The target is a DUF192 domain-containing protein from a Candidatus Woesearchaeota archaeon.

Target sequence: MAMKNITRKSKLAECAVMCTSPLQKARGLIFRRRIKDEAYLFIFEKEAYVPLHMLFVFFPIDVLYLDGRKKVVEMKECFAPFAFYQPQKKARYVIELPAGTVKISRTRIGDAISF

Starting binder sequence: SAMSPFDFVRLFLQLMLEKIREKGIENFSEEVLFEIFKEVVEDIAGVDPDSEERKDQVKKAFEQFMRLLKEMLQ

Predicted starting complex, target first:
């Protein structure tokens, strides 16, 4: 399933790895090779503040936080290995992308994402 | 990953303690802990922790895990 920014008519990823279970959310990108054309999609039942960590992740990523309408409400570009991030907004979906994807796709707050 | 670092470290430690109990290990040297750490890495991530590609990353991750764990226990 391709992931796209509908608002900008741009591609975010060729496919999405779905992370719905607690184990999938814990595993995420740990010890993975640098992602290239994949997104990691974290799905939550309700909007919540979703802290992130990059423990055991050895490459930077871009992150999108989406509300229940799949609109971008917060972004963290070039999220570094071993860093932690506490978001300021609640999200229903969190998307982890290759670093640089937000810039290349011209993604901004309020954009609509399909997946 | 989409969870707090505290929750992640706690989960990882729980998995290590489960393996320690299963093996009947009574001596917790750093070397023993590292071997257990590698087993948990393989279980969760599906990678060979001793491969040339991974061994430096896994050692670095263990050092960071132990540092964070010590900070949490302070």

The structures and effects that follow come from a computer model, so they are plausible predictions that no experiment has checked.

## Mutant 1: V47W, V58F, L68Y

We begin with three changes to the binder. Val47, in a loop, and Val58, in helix 3, both touch the target's Phe31, while Leu68, further along helix 3, meets target Leu55.

Together they are predicted to impair binding, so the starting design remains the current lead. The model cannot place this mutant with confidence. Three bulky rings may crowd the interface, but we cannot single out any one.

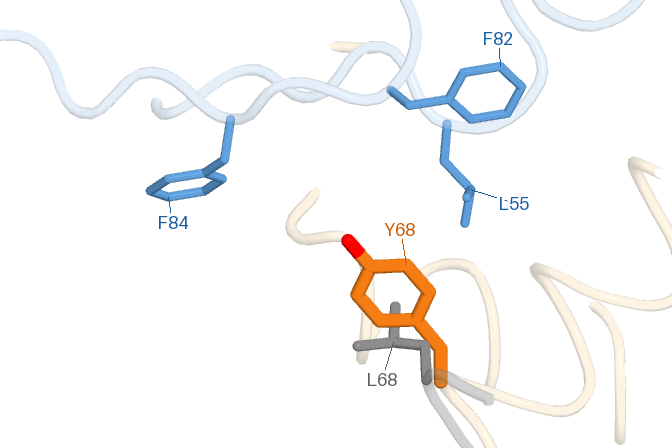
L68Y beside target Leu55, Phe82 and Phe84, with the old side chain in gray, the new one in orange and the target's residues in blue. Dashes in these pictures mark polar contacts in a single prediction; a bond that most other predictions lack is treated as absent in the text.

## Mutant 2: F12W

The binder's Phe12, in helix 1, rests against target Phe56. Here it becomes tryptophan.

This is predicted to improve binding, and the mutant becomes the current lead. Trp12 keeps Phe56 and also reaches target Ile30. The larger ring probably covers more of this hydrophobic patch.

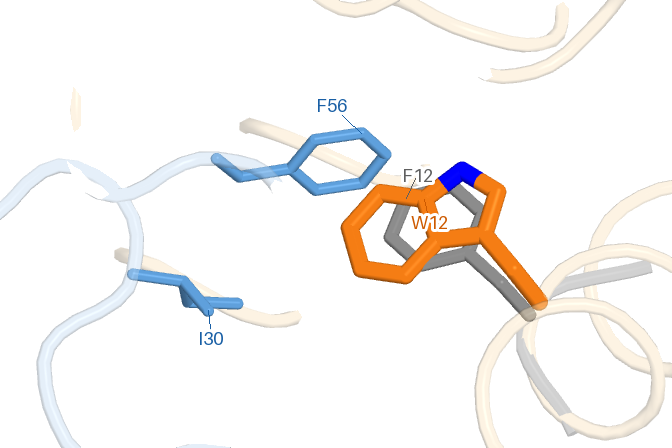
F12W with target Ile30 and Phe56.

## Mutant 3: S1L

Now go to the binder's N-terminus, where Ser1 makes a backbone-to-backbone hydrogen bond with target His53, and put in leucine.

The change is predicted to impair binding, and we leave it behind. Leu1 keeps that bond, touches target Ala26, Gly28, Ile30 and His53, and bonds through its backbone to Glu96. So more contact need not help. Perhaps a purely greasy side chain is a poor fit among these polar groups.

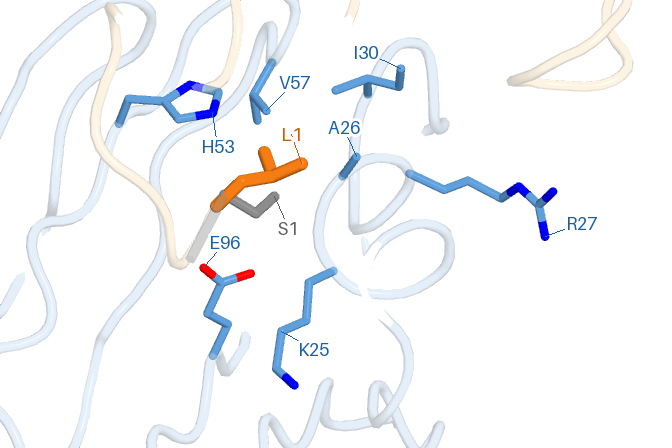
S1L among target residues including Ala26, Ile30, His53 and Glu96.

## Mutant 4: S29E

Ser29 lies in a binder loop and has no lasting contact with the target. It becomes glutamate.

Predicted binding is essentially unchanged, so we keep serine. Glu29 finds no partner on the target either, which probably explains why the added charge matters so little.

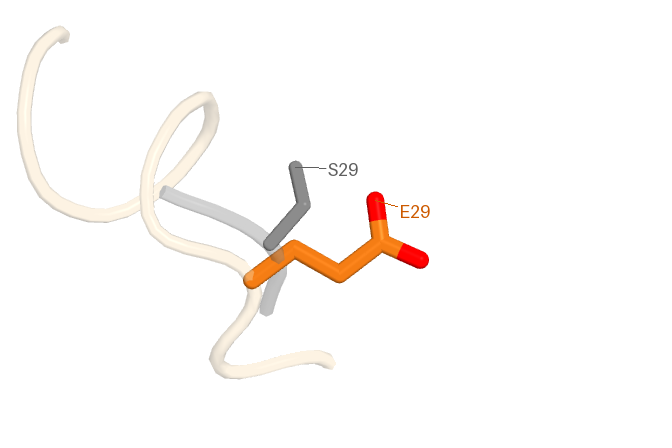
S29E, with no target residue near enough to be drawn.

## Mutant 5: A2S, F8L, V47L

On the binder, Ala2 touches target Phe42, and Val47 just grazes Phe31. Phe8, in helix 1, nestles among target Ile30, His53, Leu55 and Phe56.

The trio is predicted to impair binding severely and is dropped. No reliable bound arrangement emerges. Losing the well-surrounded ring of Phe8 is a reasonable suspect, though the other changes could contribute.

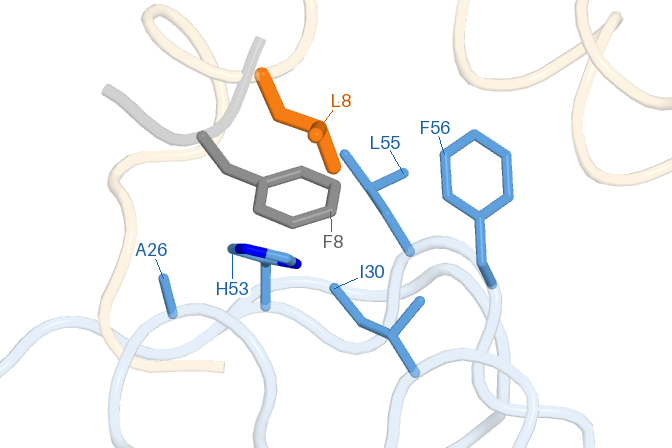
F8L with target Ala26, Ile30, His53, Leu55 and Phe56.

## Mutant 6: W12M

Back to the binder's Trp12, which lies against target Ile30 and Phe56. This time we have methionine.

Here the model predicts a sharp impairment of binding, so tryptophan stays. The complex is too uncertain to read contacts from. Still, tryptophan beats phenylalanine and methionine falls far behind, which suggests this site wants a broad aromatic surface.

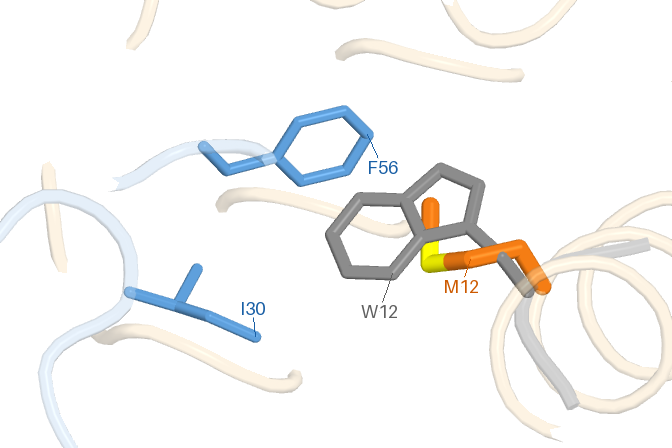
W12M next to target Ile30 and Phe56.

## Mutant 7: A45F

Ala45, in the binder's helix 2, sits against target Phe31. Its methyl group gives way to a phenylalanine side chain.

Binding is predicted to be greatly impaired, and the current lead stands. The model no longer settles on a way to dock the binder. An alanine that already touches the target may leave no room for a ring.

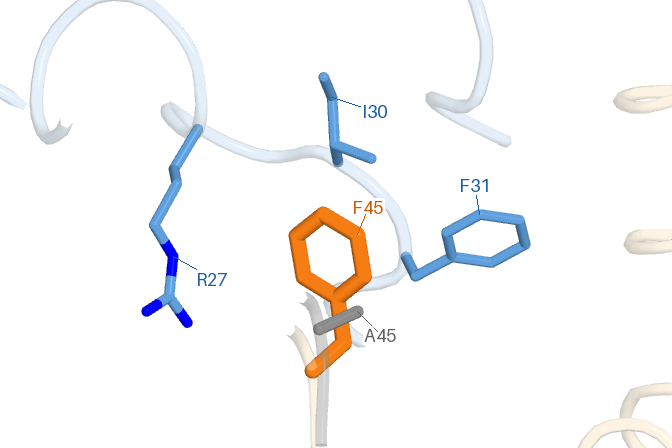
A45F near target Arg27, Ile30 and Phe31.

## Mutant 8: S1V, A2Q, Q57L

The binder's Ser1 is hydrogen-bonded backbone to backbone with target His53, Ala2 meets Phe42, and Gln57, in helix 3, leans on Phe58.

Replacing all three is predicted to impair binding badly, and none is kept. We get no trustworthy complex. A branched valine or a polar glutamine could disturb the N-terminal fit, but their effects cannot be separated from that of Q57L.

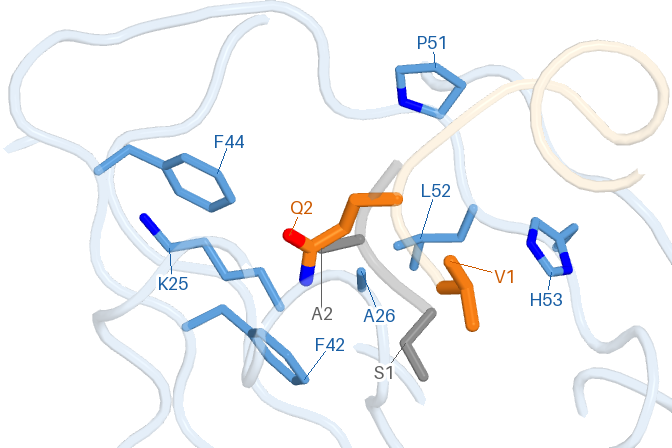
S1V and A2Q among target residues including Phe42, Phe44, Pro51 and His53.

## Mutant 9: S1A, F8W, I44L

Again the binder's Ser1 changes, with its backbone link to target His53. So do Phe8, surrounded by target Ile30, His53, Leu55 and Phe56, and Ile44 in helix 2, which brushes Arg27 and Ile30.

This combination, too, is predicted to impair binding heavily, and we discard it. The binder's placement becomes uncertain. Tryptophan may be too large for position 8, although this mutant alone cannot establish that.

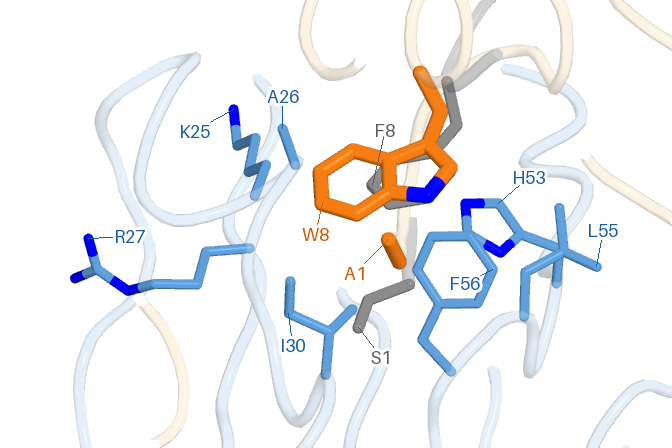
S1A and F8W with target residues including Ala26, Ile30, His53, Leu55 and Phe56.

## Mutant 10: A2P

The binder's Ala2, in the N-terminal loop, touches target Phe42. It now becomes proline.

The substitution is predicted to improve binding, giving us a new current lead. Pro2 contacts both Phe42 and Phe44 of the target, and the backbone of binder Ser1 gains a hydrogen bond to target Glu96. Proline's ring suits aromatic neighbors, and its restricted backbone may hold the terminus in a useful shape.

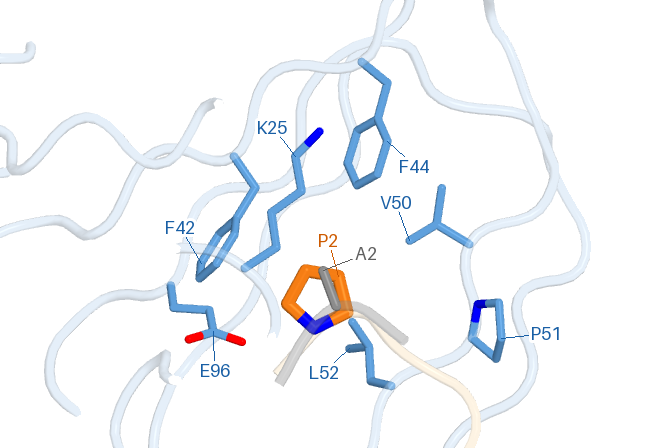
A2P with target residues including Lys25, Phe42, Phe44 and Glu96.

## Mutant 11: I44F, R54W, E63A

The binder's Ile44 makes a backbone hydrogen bond to target Arg27. Arg54, in the loop before helix 3, bonds to the backbone of target Phe31 but sits near another positive charge, target Arg33. Glu63, in helix 3, has no consistent contact.

As a set, these are predicted to improve binding, and all three join the current lead. Binder Phe44 lies against target Leu23, Ala26 and Arg27, Trp54 meets Phe31, Arg32 and Phe58, and Ala63 stays clear. Elsewhere, binder Pro2 picks up Lys25 while Ala61 loses Phe31.

Added aromatic contact and relief of charge repulsion could both help, but we cannot divide the credit among the changes.

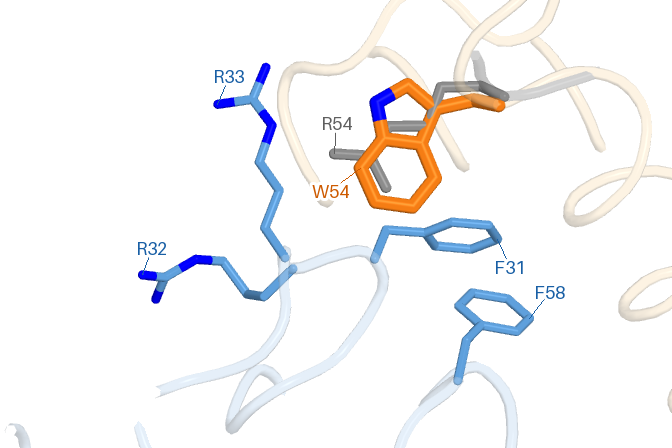
R54W with target Phe31, Arg32, Arg33 and Phe58.

## Mutant 12: K60S

Lys60, in the binder's helix 3, lies along target Phe82. We shorten it to serine.

The prediction is for much the same binding, and lysine is retained. Ser60 no longer holds any contact with the target, so the touch on Phe82 apparently contributes little.

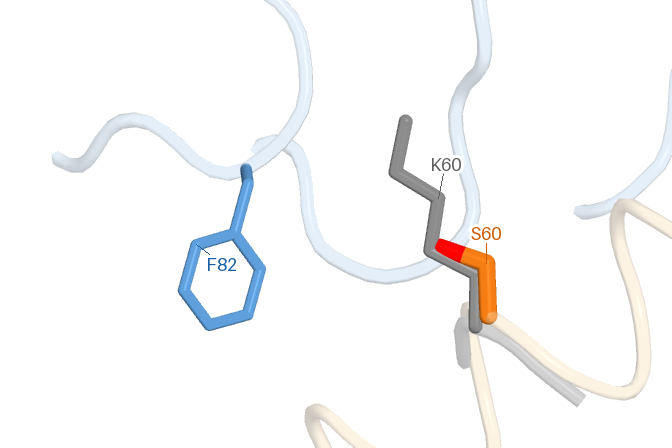
K60S beside target Phe82.

## Mutant 13: F8W

Now F8W comes by itself. Recall that the binder's Phe8 fits among target Ile30, His53, Leu55 and Phe56.

Even alone, it is predicted to impair binding drastically, so phenylalanine stays. Trp8 touches the same residues, but the binder's N-terminal stretch rearranges. Met3 loses target Ala26, Ser4 loses Pro51 and Pro5 loses His53, while Ser1 gains a hydrogen bond to His53 and Pro2 a contact with Leu52.

The bigger ring probably pushes its neighbors out of place, which could also account for mutant 9.

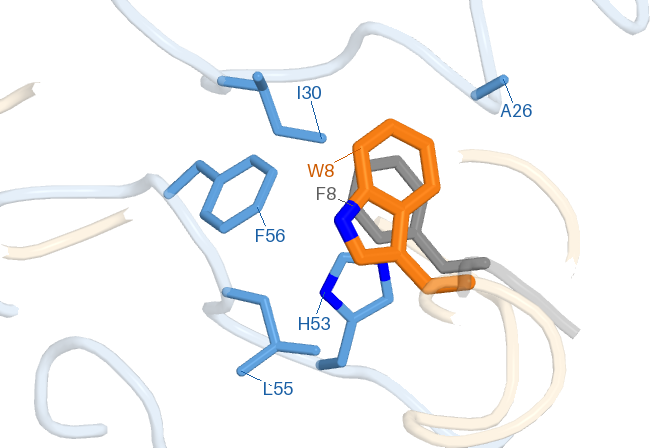
F8W among target Ala26, Ile30, His53, Leu55 and Phe56.

## Mutant 14: F44Y

The binder's Phe44 rests on target Leu23, Ala26 and Arg27. Tyrosine adds just a hydroxyl group.

That addition is predicted to impair binding steeply, and we do not keep it. Tyr44 hydrogen-bonds to the backbone of Ala26 and touches Arg27 and Ile30, but leaves Leu23, while binder Ser4 loses target Pro51. Satisfying the hydroxyl may shift the ring, though the contacts do not fully explain so large a drop.

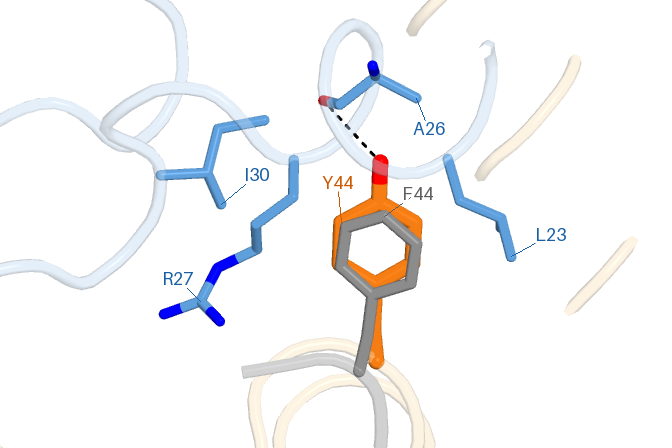
F44Y with target Leu23, Ala26, Arg27 and Ile30.

## Mutant 15: S1K

In the current lead, the binder's Ser1 touches target His53 and uses its backbone to hydrogen-bond with both His53 and Glu96. Here it becomes lysine.

Lysine is predicted to impair binding and is set aside. It keeps both bonds and contacts target Gly28, Ile30, His53 and Val57, while binder Pro2 gains Leu52 and Ala61 regains Phe31. Yet no salt bridge to Glu96 appears. As with leucine, the side chain may be tucked near polar groups without pairing with them.

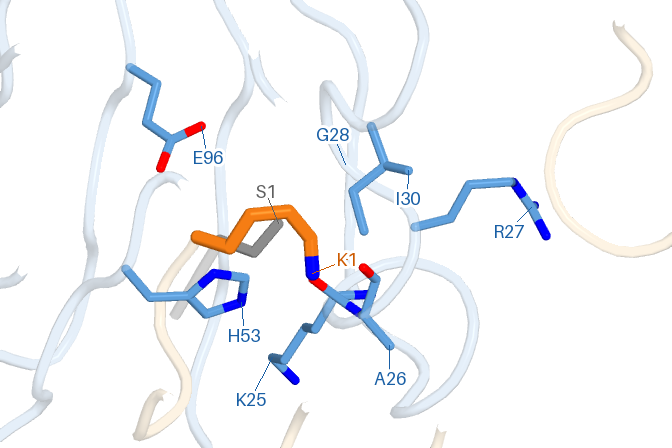
S1K among target residues including Gly28, Ile30, His53 and Glu96.

## Mutant 16: V41I

Val41, in the binder's helix 2, touches target Phe31. Isoleucine extends it by one carbon.

Predicted binding hardly moves, so valine remains. Ile41 still meets Phe31, while binder Ala45 trades its own Phe31 contact for a backbone hydrogen bond to target Arg27. The gain and loss may roughly cancel.

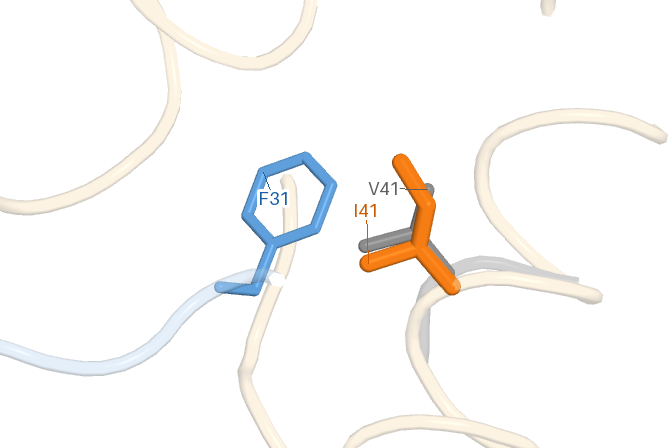
V41I against target Phe31.

## Mutant 17: K60R

We return to the binder's Lys60, next to target Phe82, and keep its positive charge with arginine.

No appreciable change in binding is predicted, and the current lead holds. Arg60 only skims target Phe58 and Phe82. With serine, lysine and arginine all performing alike, this position seems peripheral.

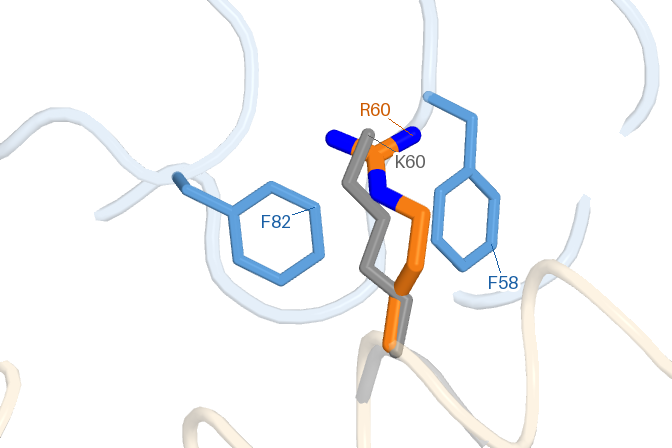
K60R near target Phe58 and Phe82.

## Mutant 18: S1Q

The binder's Ser1, touching target His53 and bonded through its backbone to His53 and Glu96, now becomes glutamine.

This change is predicted to improve binding, and it enters the current lead. Gln1 preserves the backbone bond to His53, contacts target Gly28, Leu29, His53 and Val57, and hydrogen-bonds to Glu96 through its side chain. Leucine and lysine also added contacts, but neither made that side-chain bond. A neutral amide that both fills the space and finds a partner may be the difference.

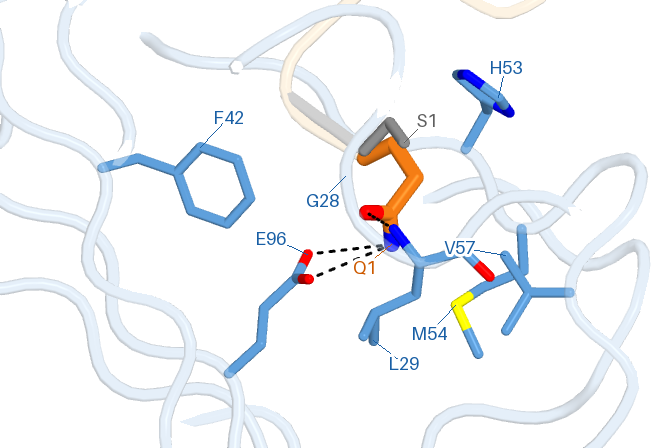
S1Q with target residues including Gly28, Leu29, His53, Val57 and Glu96.

## What the target wants

Mutant 18 is the best design overall, carrying S1Q, A2P, F12W, I44F, R54W and E63A. It is predicted to bind far better than the starting design, and its interface is modelled with confidence.

Final binder sequence: QPMSPFDFVRLWLQLMLEKIREKGIENFSEEVLFEIFKEVVEDFAGVDPDSEEWKDQVKKAFAQFMRLLKEMLQ

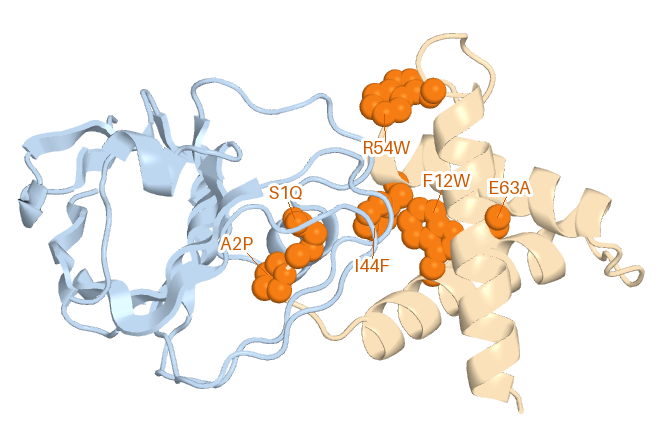
The final complex, with the target in pale blue, the binder in pale orange and the side chains that differ from the start as orange spheres.

The predictions favor a binder that covers the target's hydrophobic loops with carefully sized side chains. Around target Ile30, Leu55 and Phe56, that means phenylalanine at binder position 8 and tryptophan at 12, although Trp12 touches only Phe56 in the final model. Binder Phe37, Ala61 and Phe65 also contact Phe56, but were never varied.

Target Phe31 is met by the binder's compact Val41, Ala45 and Val58, together with Trp54, while binder Glu53 forms a salt bridge with target Arg33. Binder Phe44 covers Ala26, Arg27 and Ile30. The aromatics at 44 and 54 are favored as part of a set that includes E63A.

At the N-terminus, the predictions favor glutamine at position 1 to pair with target Glu96, and proline at 2 against target Phe42 and Phe44, with the backbones of binder residues 1 and 3 bonded to His53 and Pro51. Positions 29 and 60 tolerate the changes tried, as does 41.

They disfavor leucine or lysine at 1, tryptophan at 8, methionine at 12, tyrosine at 44 and phenylalanine at 45. In these models, extra bulk or extra contact is not enough: a side chain has to suit the size and polarity of its site.